Scientist: The target is a DUF6088 family protein from unclassified Neochlamydia, possibly a single domain of it.

Target sequence: MRQSIEIAVKNRIIEQGRGWCFTPMHFSDLGSDTSIRKSLSQLQKQNIIRRLDQGVYDYPKIHDLLSTLPPRFE

Starting nanobody, numbered sequentially along the chain: QVQLQESGGGLVQAGGSLRLSCTVSGRTSNVLLKGWFRQAAGKGREFVAAMMAGDGETYHTDSVKGRFTISKDSAKNTMYLQMNSLKPEDTAVYYCAHLADRYGSSGYEEYNNWGQGTQVTVSS

Predicted complex (target, then binder):
């Protein structure tokens, strides 16, 4: 049975729940640093997680996203 | 360049239905959230409904829950707001918006894009 490192990373993120902020180090038991970083990049491309800074991500809550929208201006 | 255009607004009697459309032109990568907002005359912007881009999870403000449904057609780059059981208090200009990931896969990208708005008027 094959198991993708990306799937394992995604499952941990879901288990922690929306609002969790994390780095590649939180997944160091799942594979190499390179494979973890690639997995996080892929999950970001799928818009599952948000990048907050270099190497820092979260699994965002809707409220966190809505608070970043500016008022509409003319 | 990303452009959003709403359509489907109009005048409708209370209890009626409308479907709003939001069509996107241009590149849409790195969008985290797609949503509908509204602004009644003399009032501030109000969140109505949103869809998380990654898993499609939807959220609706309490006053529209059960009456409005957000959906999408990815083949047409179109997001919809089905509005049923409309009430006079739903009268507003409706806007669609996209929130982009600041640190997109290709570097620094920050996009908060709004459409031009479409008027919805619900008469009693």
């Amino acid at each position: 049975m094959r198991q993708s490192i990306e799937i394992a990373v995604k499952n941990r993120i879901i288990e922690q729940g929306r609002g969790w902020c994390f780095t590649p180090m939180h997944f160091s038991d799942l594979g190499s640093d390179t494979s973890i970083r690639k997995s996080l990049s892929q999950l970001q491309k799928q818009n599952i997680i948000r990048r907050l800074d270099q190497g820092v991500y979260d699994y965002p809550k809707i409220h966190d996203l809505l608070s970043t929208l500016p008022p509409r201006f003319e | 360049q990303v452009q959003l255009q709403e359509s489907g607004g109009g005048l409708v009697q209370a209890g009626g239905s409308l479907r709003l459309s939001c069509t996107v032109s241009g590149r849409t990568s790195n969008v985290l959230l797609k949503g509908w907002f509204r602004q009644a005359a003399g009032k501030g912007r109000e969140f109505v409904a949103a869809m998380m881009a990654g898993d499609g999870e939807t959220y609706h403000t309490d006053s529209v829950k059960g009456r409005f449904t957000i959906s999408k057609d990815s083949a047409k780059n179109t997001m919809y707001l089905q509005m049923n059981s409309l009430k006079p208090e739903d009268t507003a200009v409706y806007y669609c918006a996209h929130l982009a990931d600041r640190y997109g896969s290709s570097g620094y990208e920050e996009y908060n894009n709004w459409g031009q708005g479409t008027q919805v008027t619900v008469s009693s």

All structures and binding effects here are computed rather than measured.

Should L32M, in the binder's CDR1, be considered a gain-of-binding variant?

Colleague: No, predicted binding is neutral. Leucine rests against target N47, R50 and L65, while methionine keeps the first two and trades L65 for P60. One hydrophobic side chain seems to stand in for the other. The starting design remains the running best.

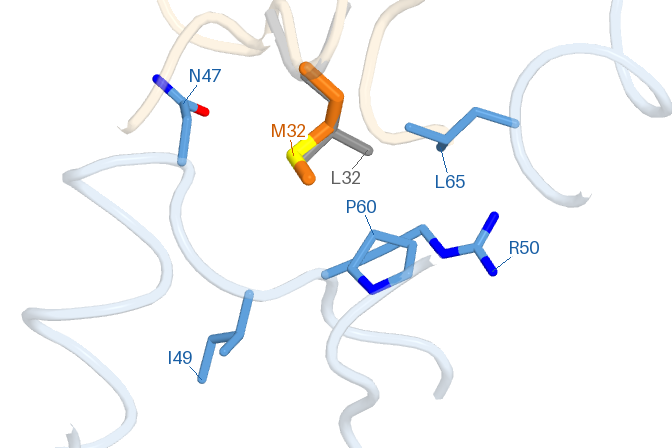
L32M near target N47, R50, P60 and L65, with the old side chain gray, the new one orange and target residues blue. The close-ups each come from a single predicted structure, whose polar contacts are dashed; the text counts only contacts that most of the models share.

Scientist: Which direction does binding move with M52F, in CDR2?

Colleague: Upward, in the prediction. Both residues touch target R18, I62 and L65, so the partners don't change. The broad, rigid ring may fit that largely hydrophobic surface more snugly. M52F joins the running best.

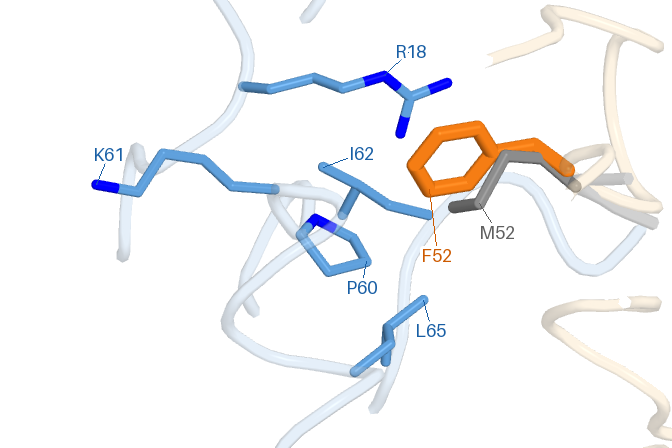
M52F beside target R18, I62 and L65.

Scientist: What is the predicted binding consequence of N112G, in CDR3?

Colleague: None. Asparagine lies against target P70, which glycine only grazes, so that contact probably contributes little. N112 stays.

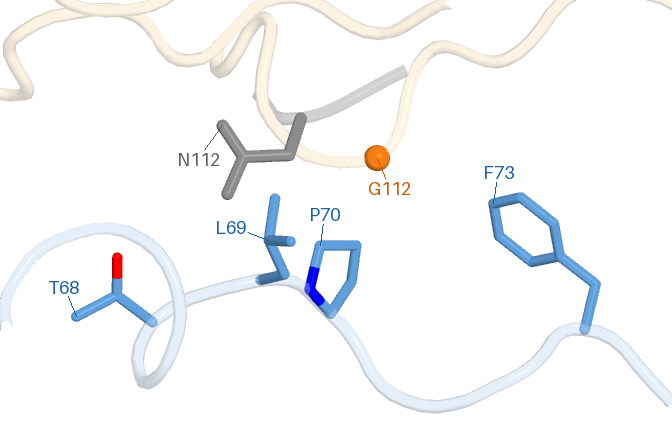
N112G near target T68, L69 and P70.

Scientist: Does L33I, in CDR1, count as a gain of binding?

Colleague: No, it is predicted to lose binding. Both side chains meet I62 and L65 on a target helix, so the contacts alone don't explain it. Isoleucine branches closer to the backbone and may fit less comfortably. L33 stays.

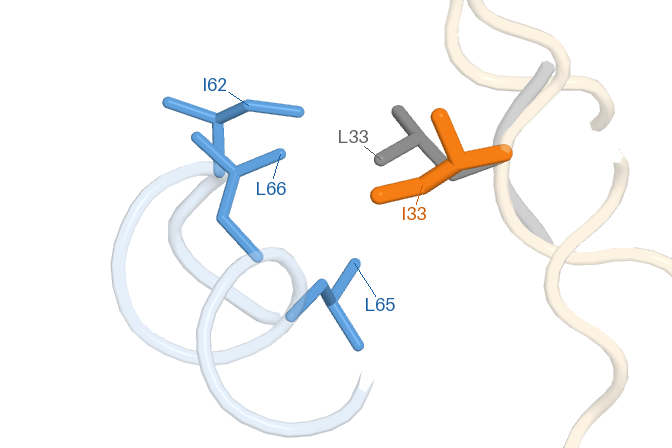
L33I beside target I62, L65 and L66.

Scientist: Which way does binding go with F52Y?

Colleague: Downward, as modelled. Tyrosine keeps the ring's contacts with target R18, I62 and L65 and adds a hydrogen bond to the I62 backbone. Binder R45 also gains one to the backbone of target P70. Perhaps these bonds don't repay the cost of taking a hydroxyl out of water. F52 stays.

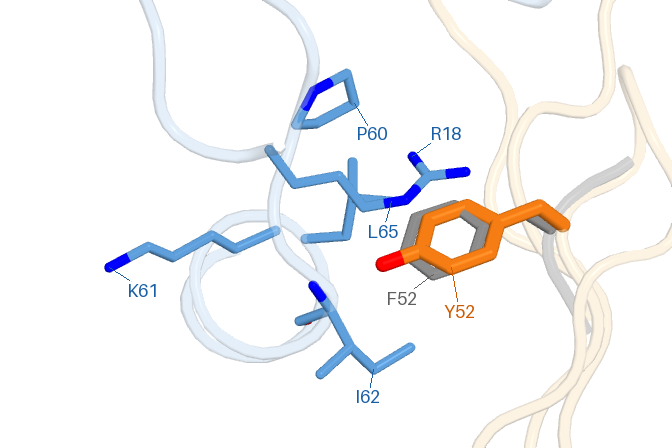
F52Y with target R18, I62 and L65.

Scientist: How would you sum up the effect of L33G?

Colleague: A large predicted decline. Leucine nestles against target I62 and L65, whereas glycine makes no lasting contact. Removing the side chain probably leaves a gap over this hydrophobic patch, so the running best keeps leucine.

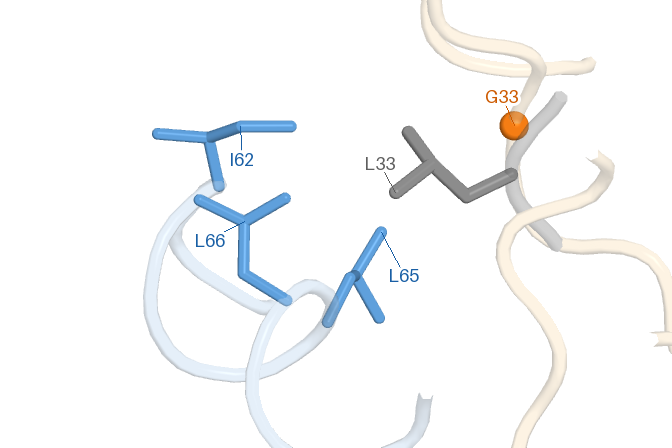
L33G near target I62, L65 and L66.

Scientist: Is E57D, in CDR2, a gain-of-binding substitution?

Colleague: No, computed binding is about the same. Either acid forms a salt bridge with target R18, suggesting that the charge pairing tolerates a shorter side chain. E57 stays.

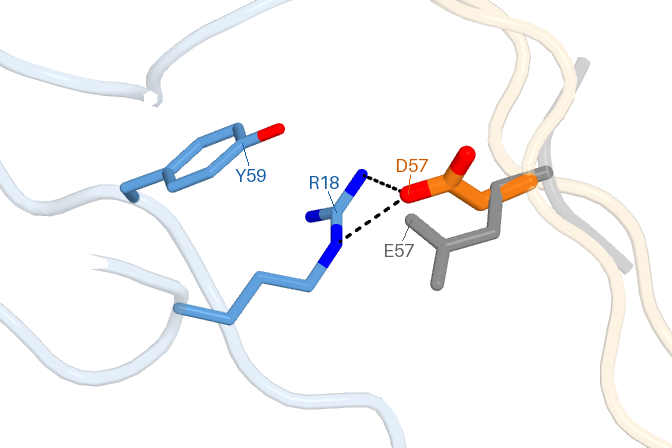
E57D with target R18 and Y59.

Scientist: Where does binding move with D101T, in CDR3?

Colleague: Upward, according to the prediction. Aspartate hydrogen-bonds to target Q44, while threonine gives that up and only brushes target R50. Elsewhere in the loop, binder Y103 gains a hydrogen bond to target D53, and binder Y108 now leans on and hydrogen-bonds to R50. The benefit may be indirect, with the loop settling better against that target strand. D101T is carried forward.

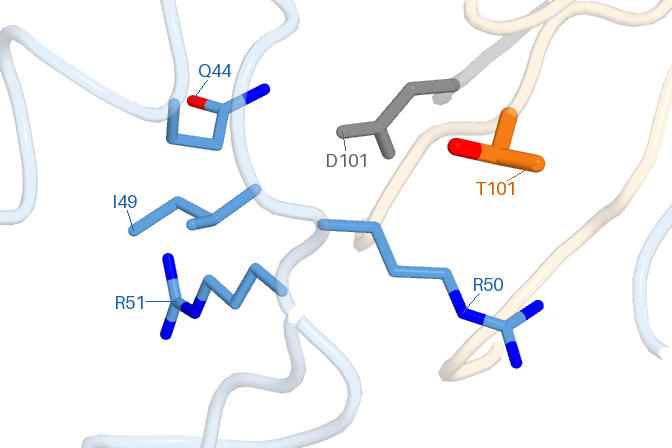
D101T near target Q44, R50 and R51.

Scientist: And the consequence of Y103G?

Colleague: Decline, as predicted. Tyrosine lies along target R51, L52 and D53 and hydrogen-bonds to D53. Glycine holds none of these, and binder Y108 loses its hydrogen bond to target R50. The lost contacts need not be the cause, since glycine can also make a loop too flexible. Y103 stays.

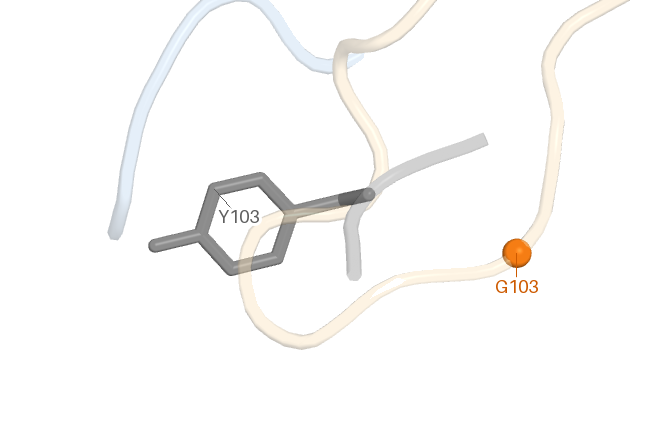
Y103G, with the old binder overlaid on the new pose and no target residue near enough to draw.

Scientist: Should L33E be considered a gain-of-binding variant?

Colleague: No, predicted binding falls sharply. In the running best, leucine contacts target I62, L65 and L66. With glutamate, the complex can't be placed reliably, so there are no new contacts to interpret. Burying a charge against those hydrophobic residues would likely be costly. L33 stays.

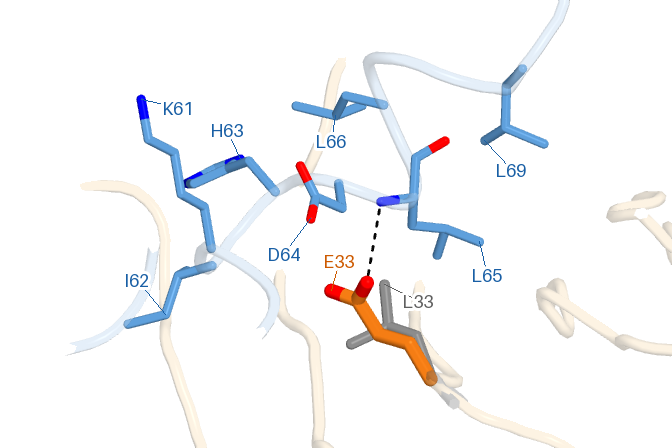
L33E in an uncertain pose near target I62, L65 and L66.

Scientist: Which direction does binding take with L99V, in CDR3?

Colleague: Nowhere; the prediction stays flat. Leucine reaches target L65 and L69, and the shorter valine only L69. Binder F52 meanwhile picks up target K61. There seems to be some latitude in size here, but L99 stays.

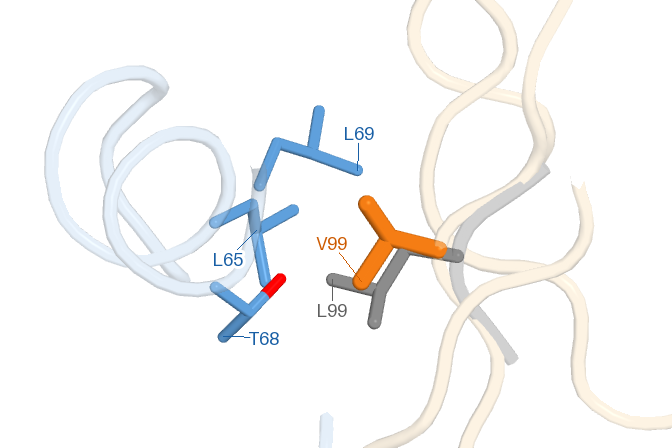
L99V beside target L65, T68 and L69.

Scientist: Briefly, what does L32R do to binding?

Colleague: It brings a large predicted decline. Leucine sits among target N47, R50 and L65, but the arginine design has no dependable binding pose. A positive charge beside R50 and the hydrophobic L65 is a plausible source of trouble. L32 stays.

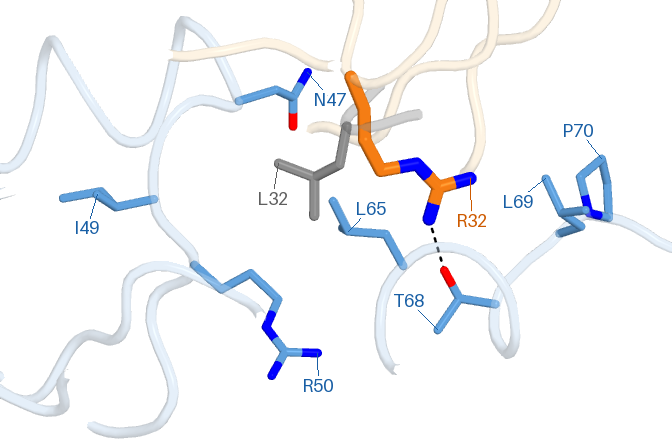
L32R in an uncertain pose near target N47, R50 and L65.

Scientist: Does Y103E qualify as a gain of binding?

Colleague: No, it is neutral in the prediction. Glutamate keeps none of tyrosine's contacts with target R51, L52 and D53, and binder Y108 lets go of target R50, while binder R45 gains contact with target F73. The contacts don't explain why this is tolerated when glycine isn't, but they suggest the ring is not essential. Y103 stays.

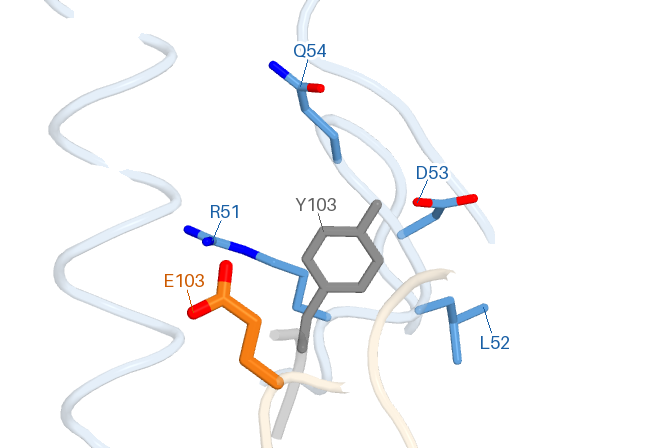
Y103E near target R51, L52, D53 and Q54.

Scientist: Which way does N30G, in CDR1, move binding?

Colleague: Upward, as computed. Asparagine hydrogen-bonds to target Q44, whereas glycine just skims target N47. No new contact accounts for the gain, though glycine may let the loop adopt a more comfortable backbone shape. N30G enters the running best.

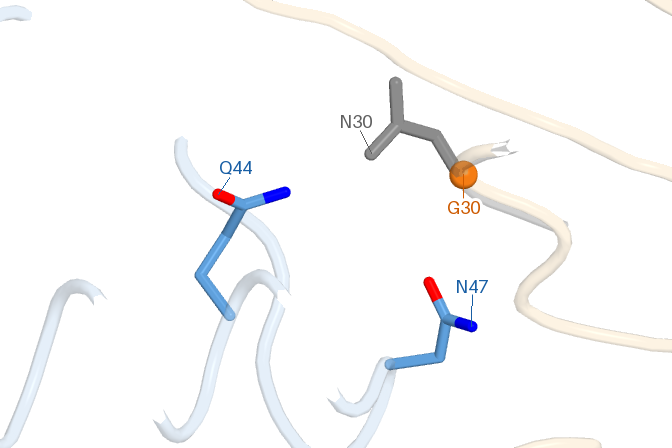
N30G near target Q44 and N47.

Scientist: What is the outcome for E110L, in CDR3?

Colleague: Decline, in the prediction. Both residues touch target T68. However, binder Y103 loses contact with target R51 and L52 and its hydrogen bond to D53, while binder Y108 gains contact with R51. The loop may shift unfavorably, although Y103E tolerates similar losses, so the cause is uncertain. E110 stays.

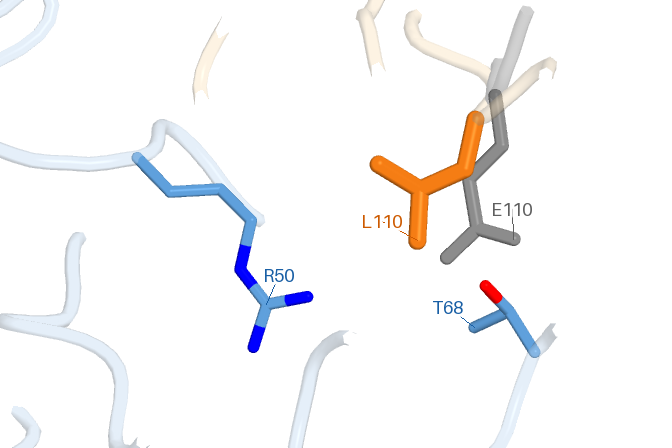
E110L near target R50 and T68.

Scientist: With G30 now in place, is L32R a gain-of-binding variant?

Colleague: No, it is again predicted to lose heavily. Arginine keeps leucine's contacts with target N47 and L65 but not R50. Binder Y103 leaves target L52 and D53 for Q44, and binder W114 gains target P70. Repulsion from R50 could explain both arginine results, and fits the tolerance of uncharged methionine. L32 stays.

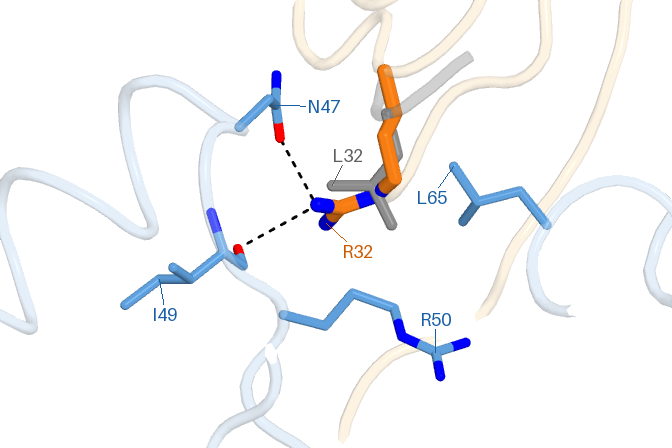
L32R beside target N47, R50 and L65.

Scientist: Which design is best overall?

Colleague: The one carrying N30G, M52F and D101T. It is predicted to bind far better than the start, with moderate confidence in the modelled interface.

Its sequence is: QVQLQESGGGLVQAGGSLRLSCTVSGRTSGVLLKGWFRQAAGKGREFVAAMFAGDGETYHTDSVKGRFTISKDSAKNTMYLQMNSLKPEDTAVYYCAHLATRYGSSGYEEYNNWGQGTQVTVSS

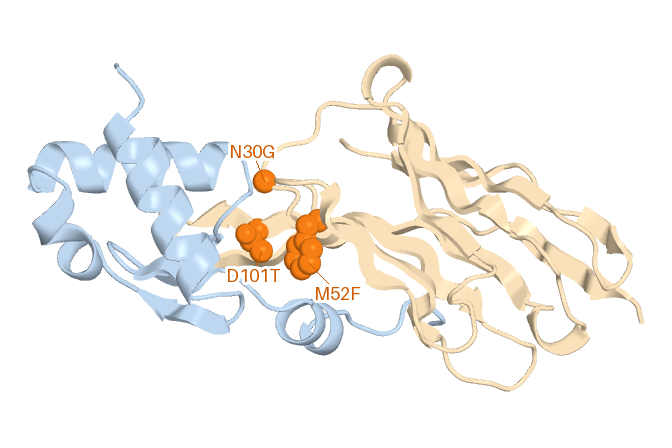
The final complex, with the target pale blue, the binder pale orange and the side chains changed by N30G, M52F and D101T as orange spheres.

Scientist: What does this target want from a binder?

Colleague: The predictions favor hydrophobic cover over target I62, L65, L66 and L69. Binder L33 and F52 supply it, along with L32, L99 and the untested framework residues F37, F47 and Y59. Leucine is the best residue tried at binder position 33 and phenylalanine at 52, while 32 accepts methionine and 99 accepts valine.

Around that core, binder D55 and E57 pair with target R18, and either acid serves at 57. Binder Y103 and Y108 cover the target strand from R50 to D53, although glutamate is tolerated at 103. Binder G30 and T101 are favored even though each gives up a hydrogen bond to target Q44.

The predictions argue most strongly against arginine at binder position 32 and glycine or glutamate at 33. They also disfavor isoleucine at 33, tyrosine at 52, glycine at 103 and leucine at 110.